Nanobody variants against the PRC barrel domain of RimM

The target is the PRC barrel domain of the ribosome maturation factor RimM from Synechococcus sp. Its binding site consists mostly of strands, with some loop residues, and the binder is a 119-residue nanobody.

Target sequence: PEEYHYSDLIGLAVYHQGRLLGHVSAIWAAGQDVLEIATPDKRQVLIPFVKALVPVVDLEKGELQVQPPPGL

Starting nanobody: EVQLVESGGGLVQPGRSLTLSCAASGFTVSSYGMGWYRQAPGKQRELVAAILFNGILIADSVKGRFTISRDNAKNSIYLQMNSLRPEDTALYYCARMDETGGMYEADVWGQGTQVTVSS

A model of the two together, with the target as the first chain:
Amino acid sequence: PEEYHYSDLIGLAVYHQGRLLGHVSAIWAAGQDVLEIATPDKRQVLIPFVKALVPVVDLEKGELQVQPPPGL
Amino acid sequence: EVQLVESGGGLVQPGRSLTLSCAASGFTVSSYGMGWYRQAPGKQRELVAAILFNGILIADSVKGRFTISRDNAKNSIYLQMNSLRPEDTALYYCARMDETGGMYEADVWGQGTQVTVSS
């Protein structure tokens, strides 16, 4: 399994279906990794860092792609 | 009417303990993610602890000192705060987190309860 340093993930742009959702502002590690996303409208959004929800991590582009839930 | 009401804040000395309570009405706490956030003056609101469907989150700054819990019979969540420090001073908010497709967003907030840790 792939392993990432948390500092490599902070600040990455987060895309949902090609649209910018926001940027990773924090990572929570207490038995599972959860990404906190800073959105432009200051919503409080948490995304578990698992392949089913975050299928693409592109450190060279500075981007994440998240799998779409219907309400985001 | 969906509502969250926090209580249990106060002025305490460093090293003491407090328990914050959040009573929910209009929904069942076990059907949602639930969390505690805090906001100090001039700072951004930050997540302190959360109960999600797939686990508990706790901020590194409070790990080992704070514990989140849920009592379904009282439809409430709690934040047990031990070994309090001046930097824990903040307005503490309870939040309901709506889950969609594994992702969470805070959609209901309480009014907040003030915790002040000072000599």
């Amino acid at each position: 399994p792939e392993e990432y340093h948390y500092s490599d993930l902070i600040g990455l742009a987060v895309y949902h279906q090609g649209r910018l959702l926001g940027h990773v502002s924090a990572i929570w590690a207490a038995g599972q990794d959860v990404l906190e996303i800073a959105t432009p409208d200051k919503r409080q959004v948490l995304i578990p860092f698992v392949k089913a929800l975050v299928p693409v991590v592109d450190l060279e582009k500075g981007e994440l792609q998240v799998q779409p839930p219907p309400g985001l | 009417e969906v509502q969250l009401v926090e209580s249990g804040g106060g002025l305490v000395q460093p090293g003491r303990s407090l328990t914050l309570s959040c009573a929910a009405s209009g929904f069942t706490v076990s059907s949602y993610g639930m969390g505690w956030y805090r906001q100090a003056p001039g700072k951004q609101r930050e997540l302190v602890a959360a109960i999600l469907f797939n686990g508990i989150l706790i901020a590194d700054s409070v790990k080992g000192r704070f514990t989140i819990s849920r009592d379904n019979a009282k439809n409430s969540i709690y934040l047990q705060m031990n070994s309090l420090r001046p930097e824990d001073t903040a307005l503490y908010y309870c939040a309901r987190m709506d889950e969609t497709g594994g992702m969470y967003e805070a959609d209901v907030w309480g009014q907040g309860t003030q915790v002040t840790v000072s000599s």

Numbering is sequential along each chain and follows no antibody scheme. Nothing here is measured in a lab: structures and outcomes alike are computed. Every replacement is in the binder, and each variant is built on and compared with the best design so far, called the reference.

Does Ala59→Phe with Thr100→Trp hurt or help predicted binding?

Result: Neither. In CDR2, Phe59 rests against target Trp28 as alanine does, with no evident gain from the ring. In CDR3, Trp100 loses threonine's contact with target Pro69 and finds no lasting partner. The starting design remains the reference.

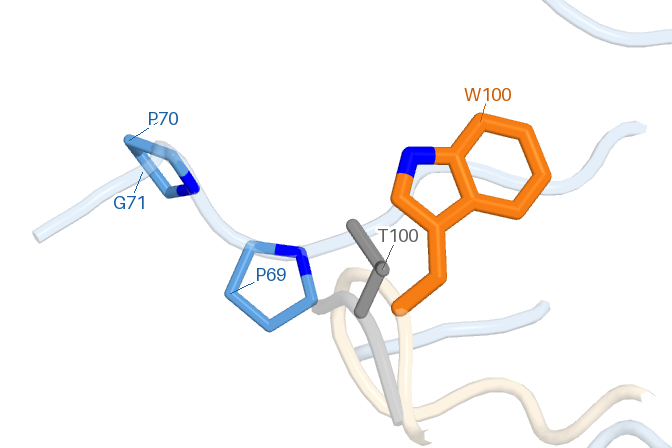
Thr100→Trp near target Pro69, Pro70 and Gly71, with the old side chain gray, the new one orange and target residues blue. These views use one predicted model apiece and draw its polar contacts as dashes; the text goes by what most predictions agree on, which may be fewer bonds.

Is the Met97→Leu variant predicted to bind worse than the reference?

Result: No, they are comparable. Met97 in CDR3 lies against target Leu46, which the shorter leucine only grazes, and binder Thr100 loses target Pro69. Neither contact seems essential, and the reference stands.

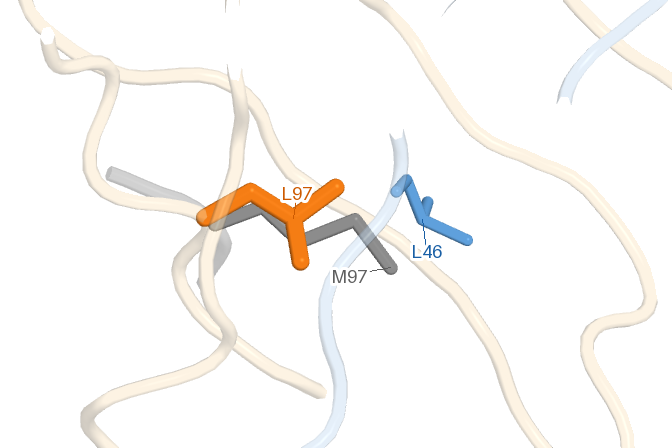
Met97→Leu beside target Leu46.

Does Asn54→Ser affect modelled binding?

Result: It doesn't appear to. Asn54 in CDR2 has a backbone hydrogen bond with target Gln32, and serine, also small and polar, bonds to the same residue. Binder Thr100 again leaves target Pro69 at no apparent cost. Asn54 stays.

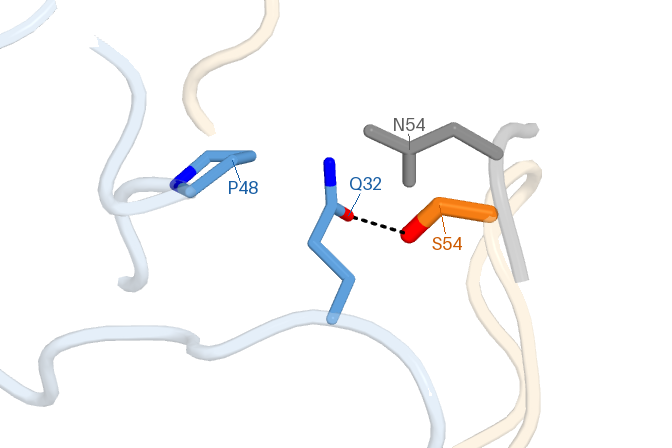
Asn54→Ser with target Gln32 and Pro48.

Is predicted binding tighter or looser after Asp98→Pro with Thr100→Asp?

Result: Tighter. Neither new CDR3 residue holds a target contact. Binder Met103 gains target Val45, while binder Tyr37, Ala106 and Trp109 all lose target Gln44. Proline restricts the backbone and may settle the loop differently, but this pair alone cannot assign credit. The variant becomes the reference.

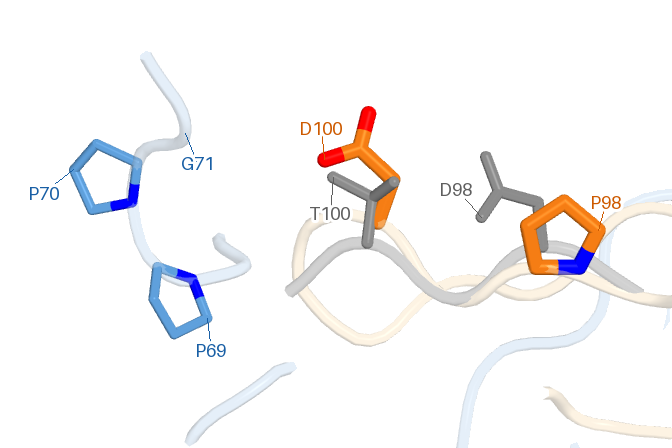
Asp98→Pro and Thr100→Asp, with target Pro69, Pro70 and Gly71.

True or false: Met103→Phe boosts predicted affinity?

Result: False; it stays level. Met103 in CDR3 sits against target His16, Val45 and Ile47. Phenylalanine keeps these and also reaches target Val66 and Gln67, so this largely hydrophobic patch seems to accept either side chain. Met103 stays.

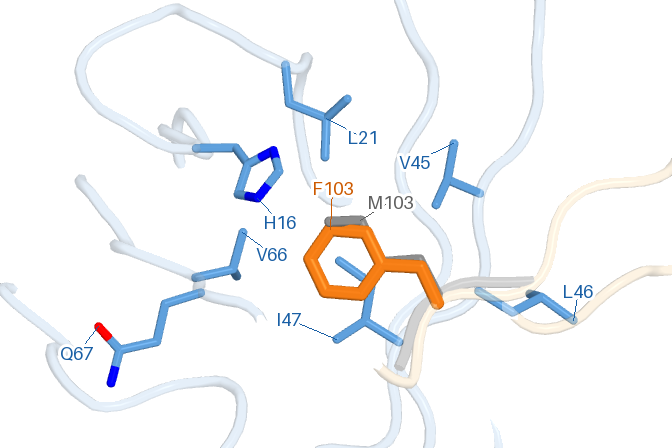
Met103→Phe among target His16, Val45, Ile47, Val66 and Gln67.

Is Gly102→Asp expected to enhance or reduce affinity?

Result: It is expected to reduce it greatly. Gly102 in CDR3 brushes target Leu46, Ile47, Pro48, Leu53 and Pro68, whereas aspartate presses against Leu53. A charged side chain probably fits poorly in such close, nonpolar surroundings. Glycine is retained.

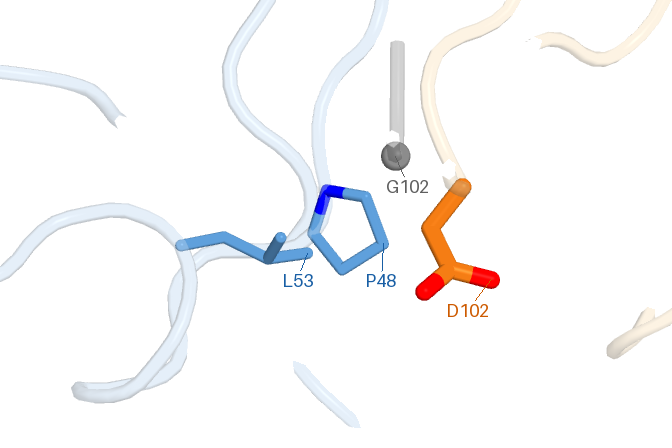
Gly102→Asp beside target Pro48 and Leu53.

Does Gly102→Val with Met103→Arg hurt or help predicted binding?

Result: It hurts badly. The variant cannot be placed reliably on the target, so its contacts are unknown. Valine may crowd the space around position 102, and arginine would bring charge toward target Val45 and Ile47. Either could be responsible, and both are dropped.

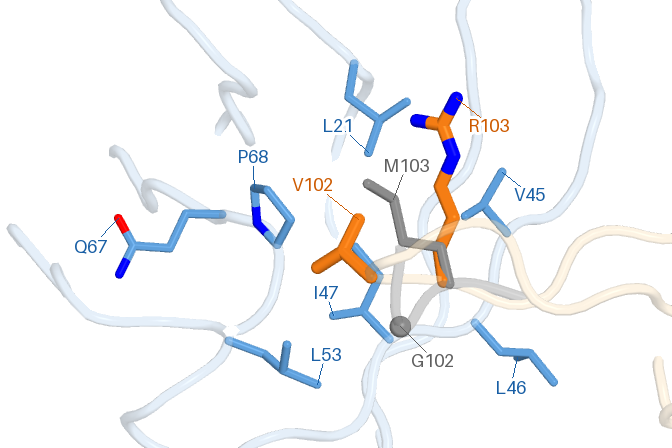
Gly102→Val and Met103→Arg, with target Val45, Leu46, Ile47 and Leu53.

Is the Asp100→Thr variant predicted to bind worse than the reference?

Result: No, they are comparable. Aspartate has no stable partner, and the restored threonine only skims target Leu72. This suggests that Pro98 supplies the gain seen when it enters with Asp100. The reference is unchanged.

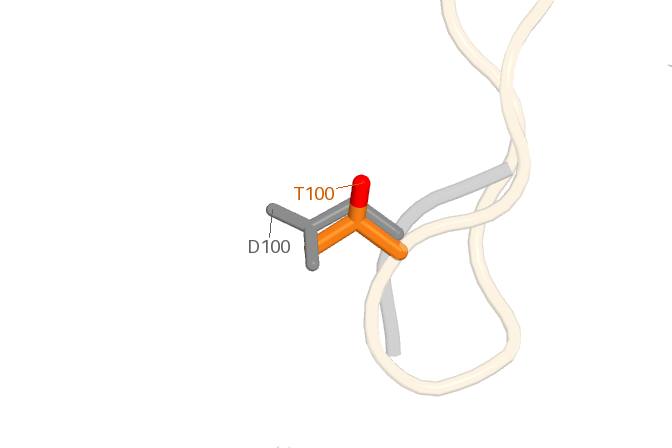
Asp100→Thr, with no target residue near enough to draw.

Does Met97→Asn with Asp100→Thr affect modelled binding?

Result: It seems to: modelled binding improves. Asn97 gives up methionine's contact with target Leu46, and position 100 has no steady partner before or after. Since Asp100→Thr alone is neutral, Asn97 is the likely cause, though the contacts do not explain why. Both replacements enter the reference.

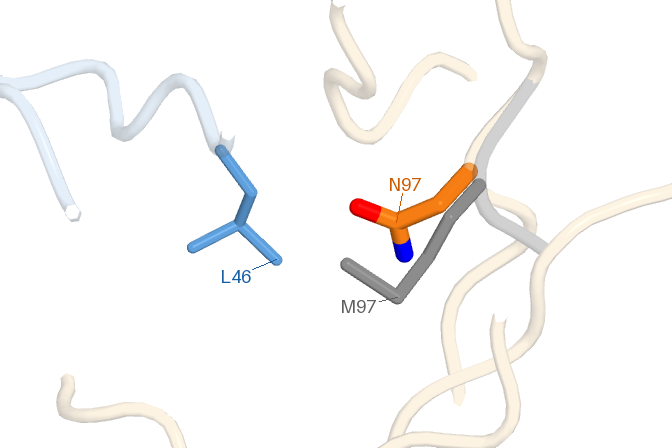
Met97→Asn beside target Leu46.

Is predicted binding tighter or looser after Ile56→Met?

Result: Neither, really. Both hydrophobic side chains make only glancing contact with target Ala30, so this CDR2 position appears peripheral. Ile56 stays.

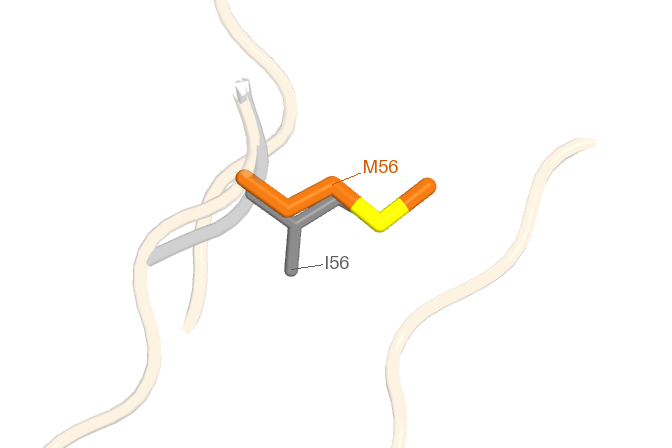
Ile56→Met, with no target residue near enough to draw.

True or false: Pro98→Gly with Glu105→Asp boosts predicted affinity?

Result: False; it goes down. Asp105 in CDR3 keeps glutamate's salt bridge to target Arg43 and its contact with target Val45. Position 98 still has no lasting contact, and binder Tyr104 even gains packing against target Leu46. The contacts therefore do not explain the loss. A floppier loop or a shorter acidic side chain might, and neither replacement is kept.

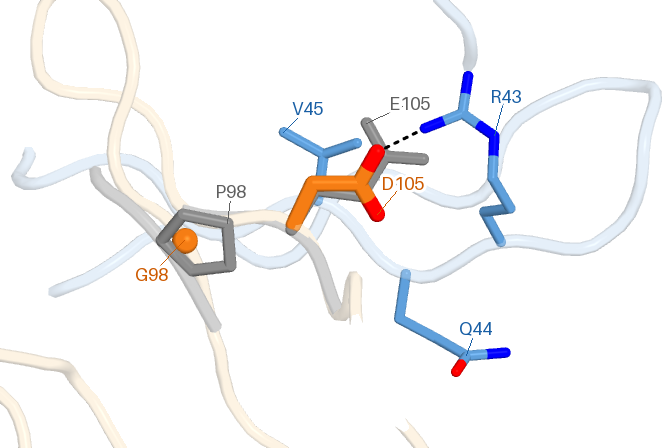
Pro98→Gly and Glu105→Asp, with target Arg43, Gln44 and Val45.

Is Leu57→Phe with Tyr104→Asp expected to enhance or reduce affinity?

Result: It is expected to reduce it sharply. In the reference, Leu57 in CDR2 nestles against target Trp28 and Val34, and Tyr104 in CDR3 forms a backbone-to-backbone hydrogen bond with target Leu46. No dependable bound arrangement emerges for the variant. The ring may be too bulky at 57, or the new charge may disturb the backbone pairing. The reference stands.

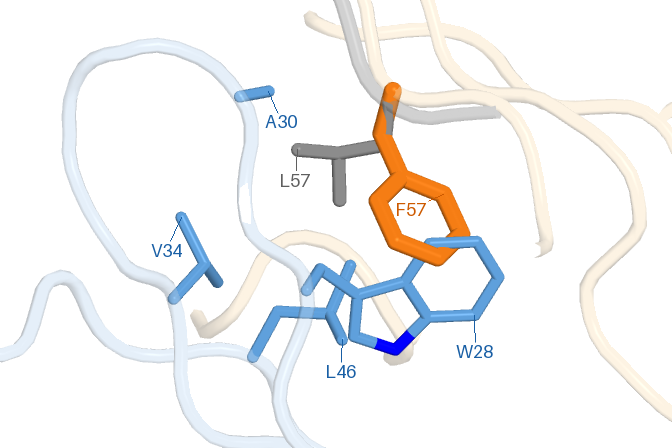
Leu57→Phe laid onto the earlier design's pose, with target Trp28, Ala30, Val34 and Leu46.

Does Gly102→Thr hurt or help predicted binding?

Result: It hurts severely. Glycine lies lightly against target Leu46, Ile47, Pro48 and Leu53, but with threonine the binder's placement becomes uncertain. Threonine is neutral, so charge cannot explain every loss at this position. Lack of room, or a backbone shape that needs glycine, would fit aspartate, valine and threonine alike. Gly102 stays.

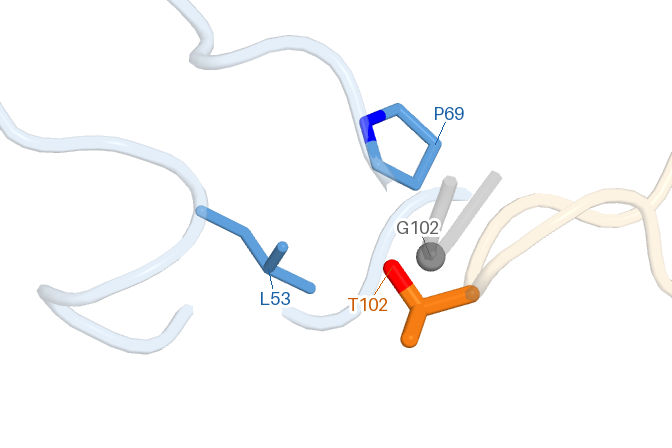
Gly102→Thr with target Leu53 and Pro69.

Is the variant with Gly101→Ser and Tyr104→Phe predicted to bind worse than the reference?

Result: Yes, far worse. Ser101 loses glycine's faint contact with target Leu53, while Phe104 keeps the backbone hydrogen bond to target Leu46. So small a change in contacts does not explain the drop. CDR3 may need glycine's conformational freedom, the tyrosine hydroxyl or both. Neither replacement is kept.

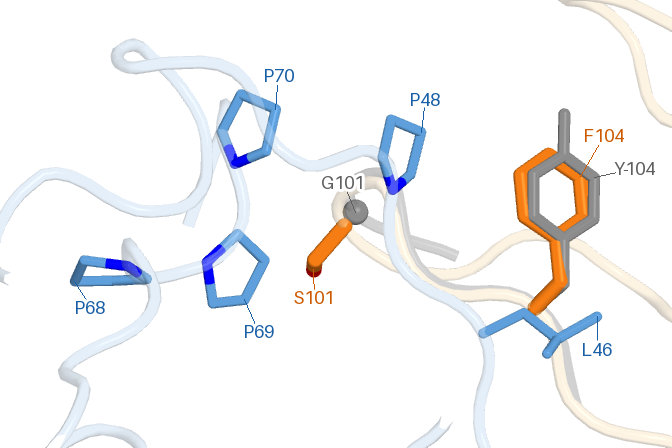
Gly101→Ser and Tyr104→Phe, with target Leu46, Pro48, Pro68 and Pro69.

Does Gly55→Leu affect modelled binding?

Result: It seems to: modelled binding improves. Gly55 in CDR2 has no lasting target contact, whereas leucine reaches Gln32 in a target loop. Added packing against the glutamine probably accounts for the gain. This variant becomes the reference.

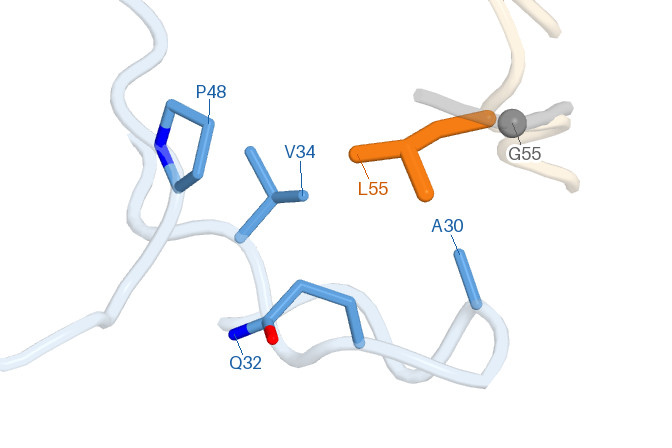
Gly55→Leu with target Ala30, Gln32, Val34 and Pro48.

Is predicted binding tighter or looser after Leu52→Phe with Leu57→Tyr?

Result: Much looser. In the reference's CDR2, Leu52 meets target Leu46, and Leu57 meets target Trp28 and Val34. The variant yields no trustworthy complex, perhaps because rings overfill spaces suited to leucine. Both variants with an aromatic residue at 57 fare badly, but neither isolates it. The leucines stay.

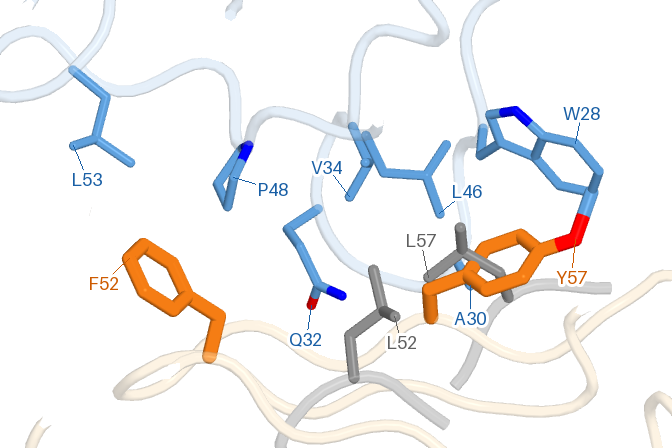
Leu52→Phe and Leu57→Tyr, with target Trp28, Val34 and Leu46.

True or false: Leu55→Val with Ile56→Tyr boosts predicted affinity?

Result: False; it goes down. Val55 still contacts target Gln32, and Tyr56 grazes target Ala30 as isoleucine does, so the contacts offer no clear cause. The shorter valine may pack less well, or tyrosine may be awkward to accommodate. The reference stands.

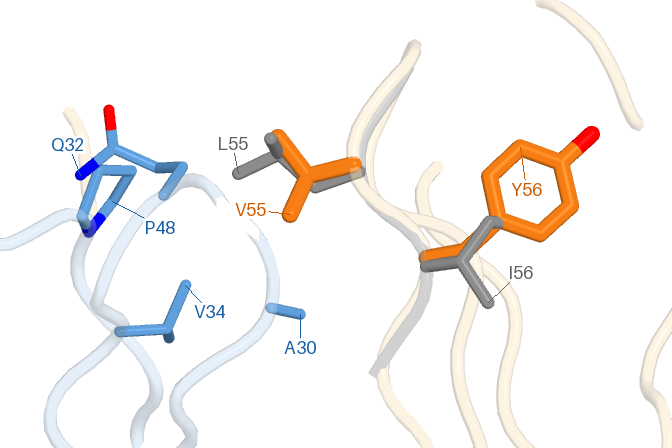
Leu55→Val and Ile56→Tyr, with target Ala30, Gln32, Val34 and Pro48.

The best design overall carries Gly55→Leu, Met97→Asn and Asp98→Pro, with position 100 back at threonine. It is predicted to bind far better than the starting nanobody, and its interface is modelled with confidence.

Final sequence: EVQLVESGGGLVQPGRSLTLSCAASGFTVSSYGMGWYRQAPGKQRELVAAILFNLILIADSVKGRFTISRDNAKNSIYLQMNSLRPEDTALYYCARNPETGGMYEADVWGQGTQVTVSS

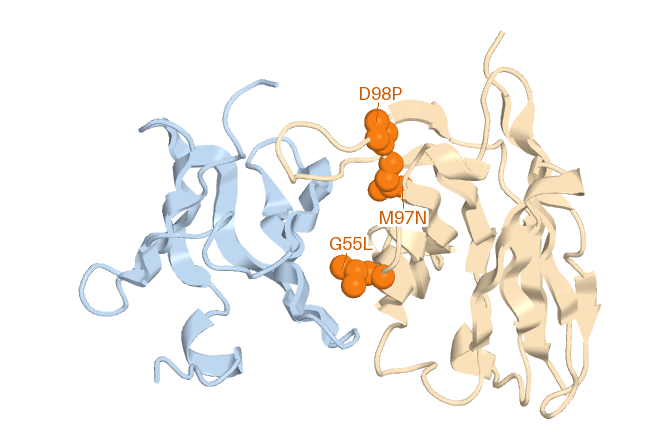
The whole final complex, with the target pale blue, the binder pale orange and side chains that differ from the start as orange spheres.

Against this target, the predictions favor a CDR3 that runs along the target strand from Arg43 to Ile47. Binder Tyr104 pairs with the backbone of target Leu46, binder Glu105 forms a salt bridge with target Arg43, and a hydrophobic methionine or phenylalanine at 103 covers target His16, Val45 and Ile47. Asparagine at 97 and proline at 98 appear favored without steady contacts of their own, while position 100 is tolerant.

The predictions also favor aliphatic side chains alongside that loop: binder Leu47, Leu52, Leu57 and Ala59 over the patch formed by target Trp28, Val34 and Leu46, and binder Leu55 against target Gln32. Binder Arg45 adds a backbone hydrogen bond with target Gln44.

The clearest thing to avoid is a side chain at binder position 102. Aromatic residues at 52 and 57, arginine at 103, replacements at 101 and 104, Gly98 with Asp105, and Val55 with Tyr56 also accompany weaker predicted binding, though that evidence comes only from paired replacements.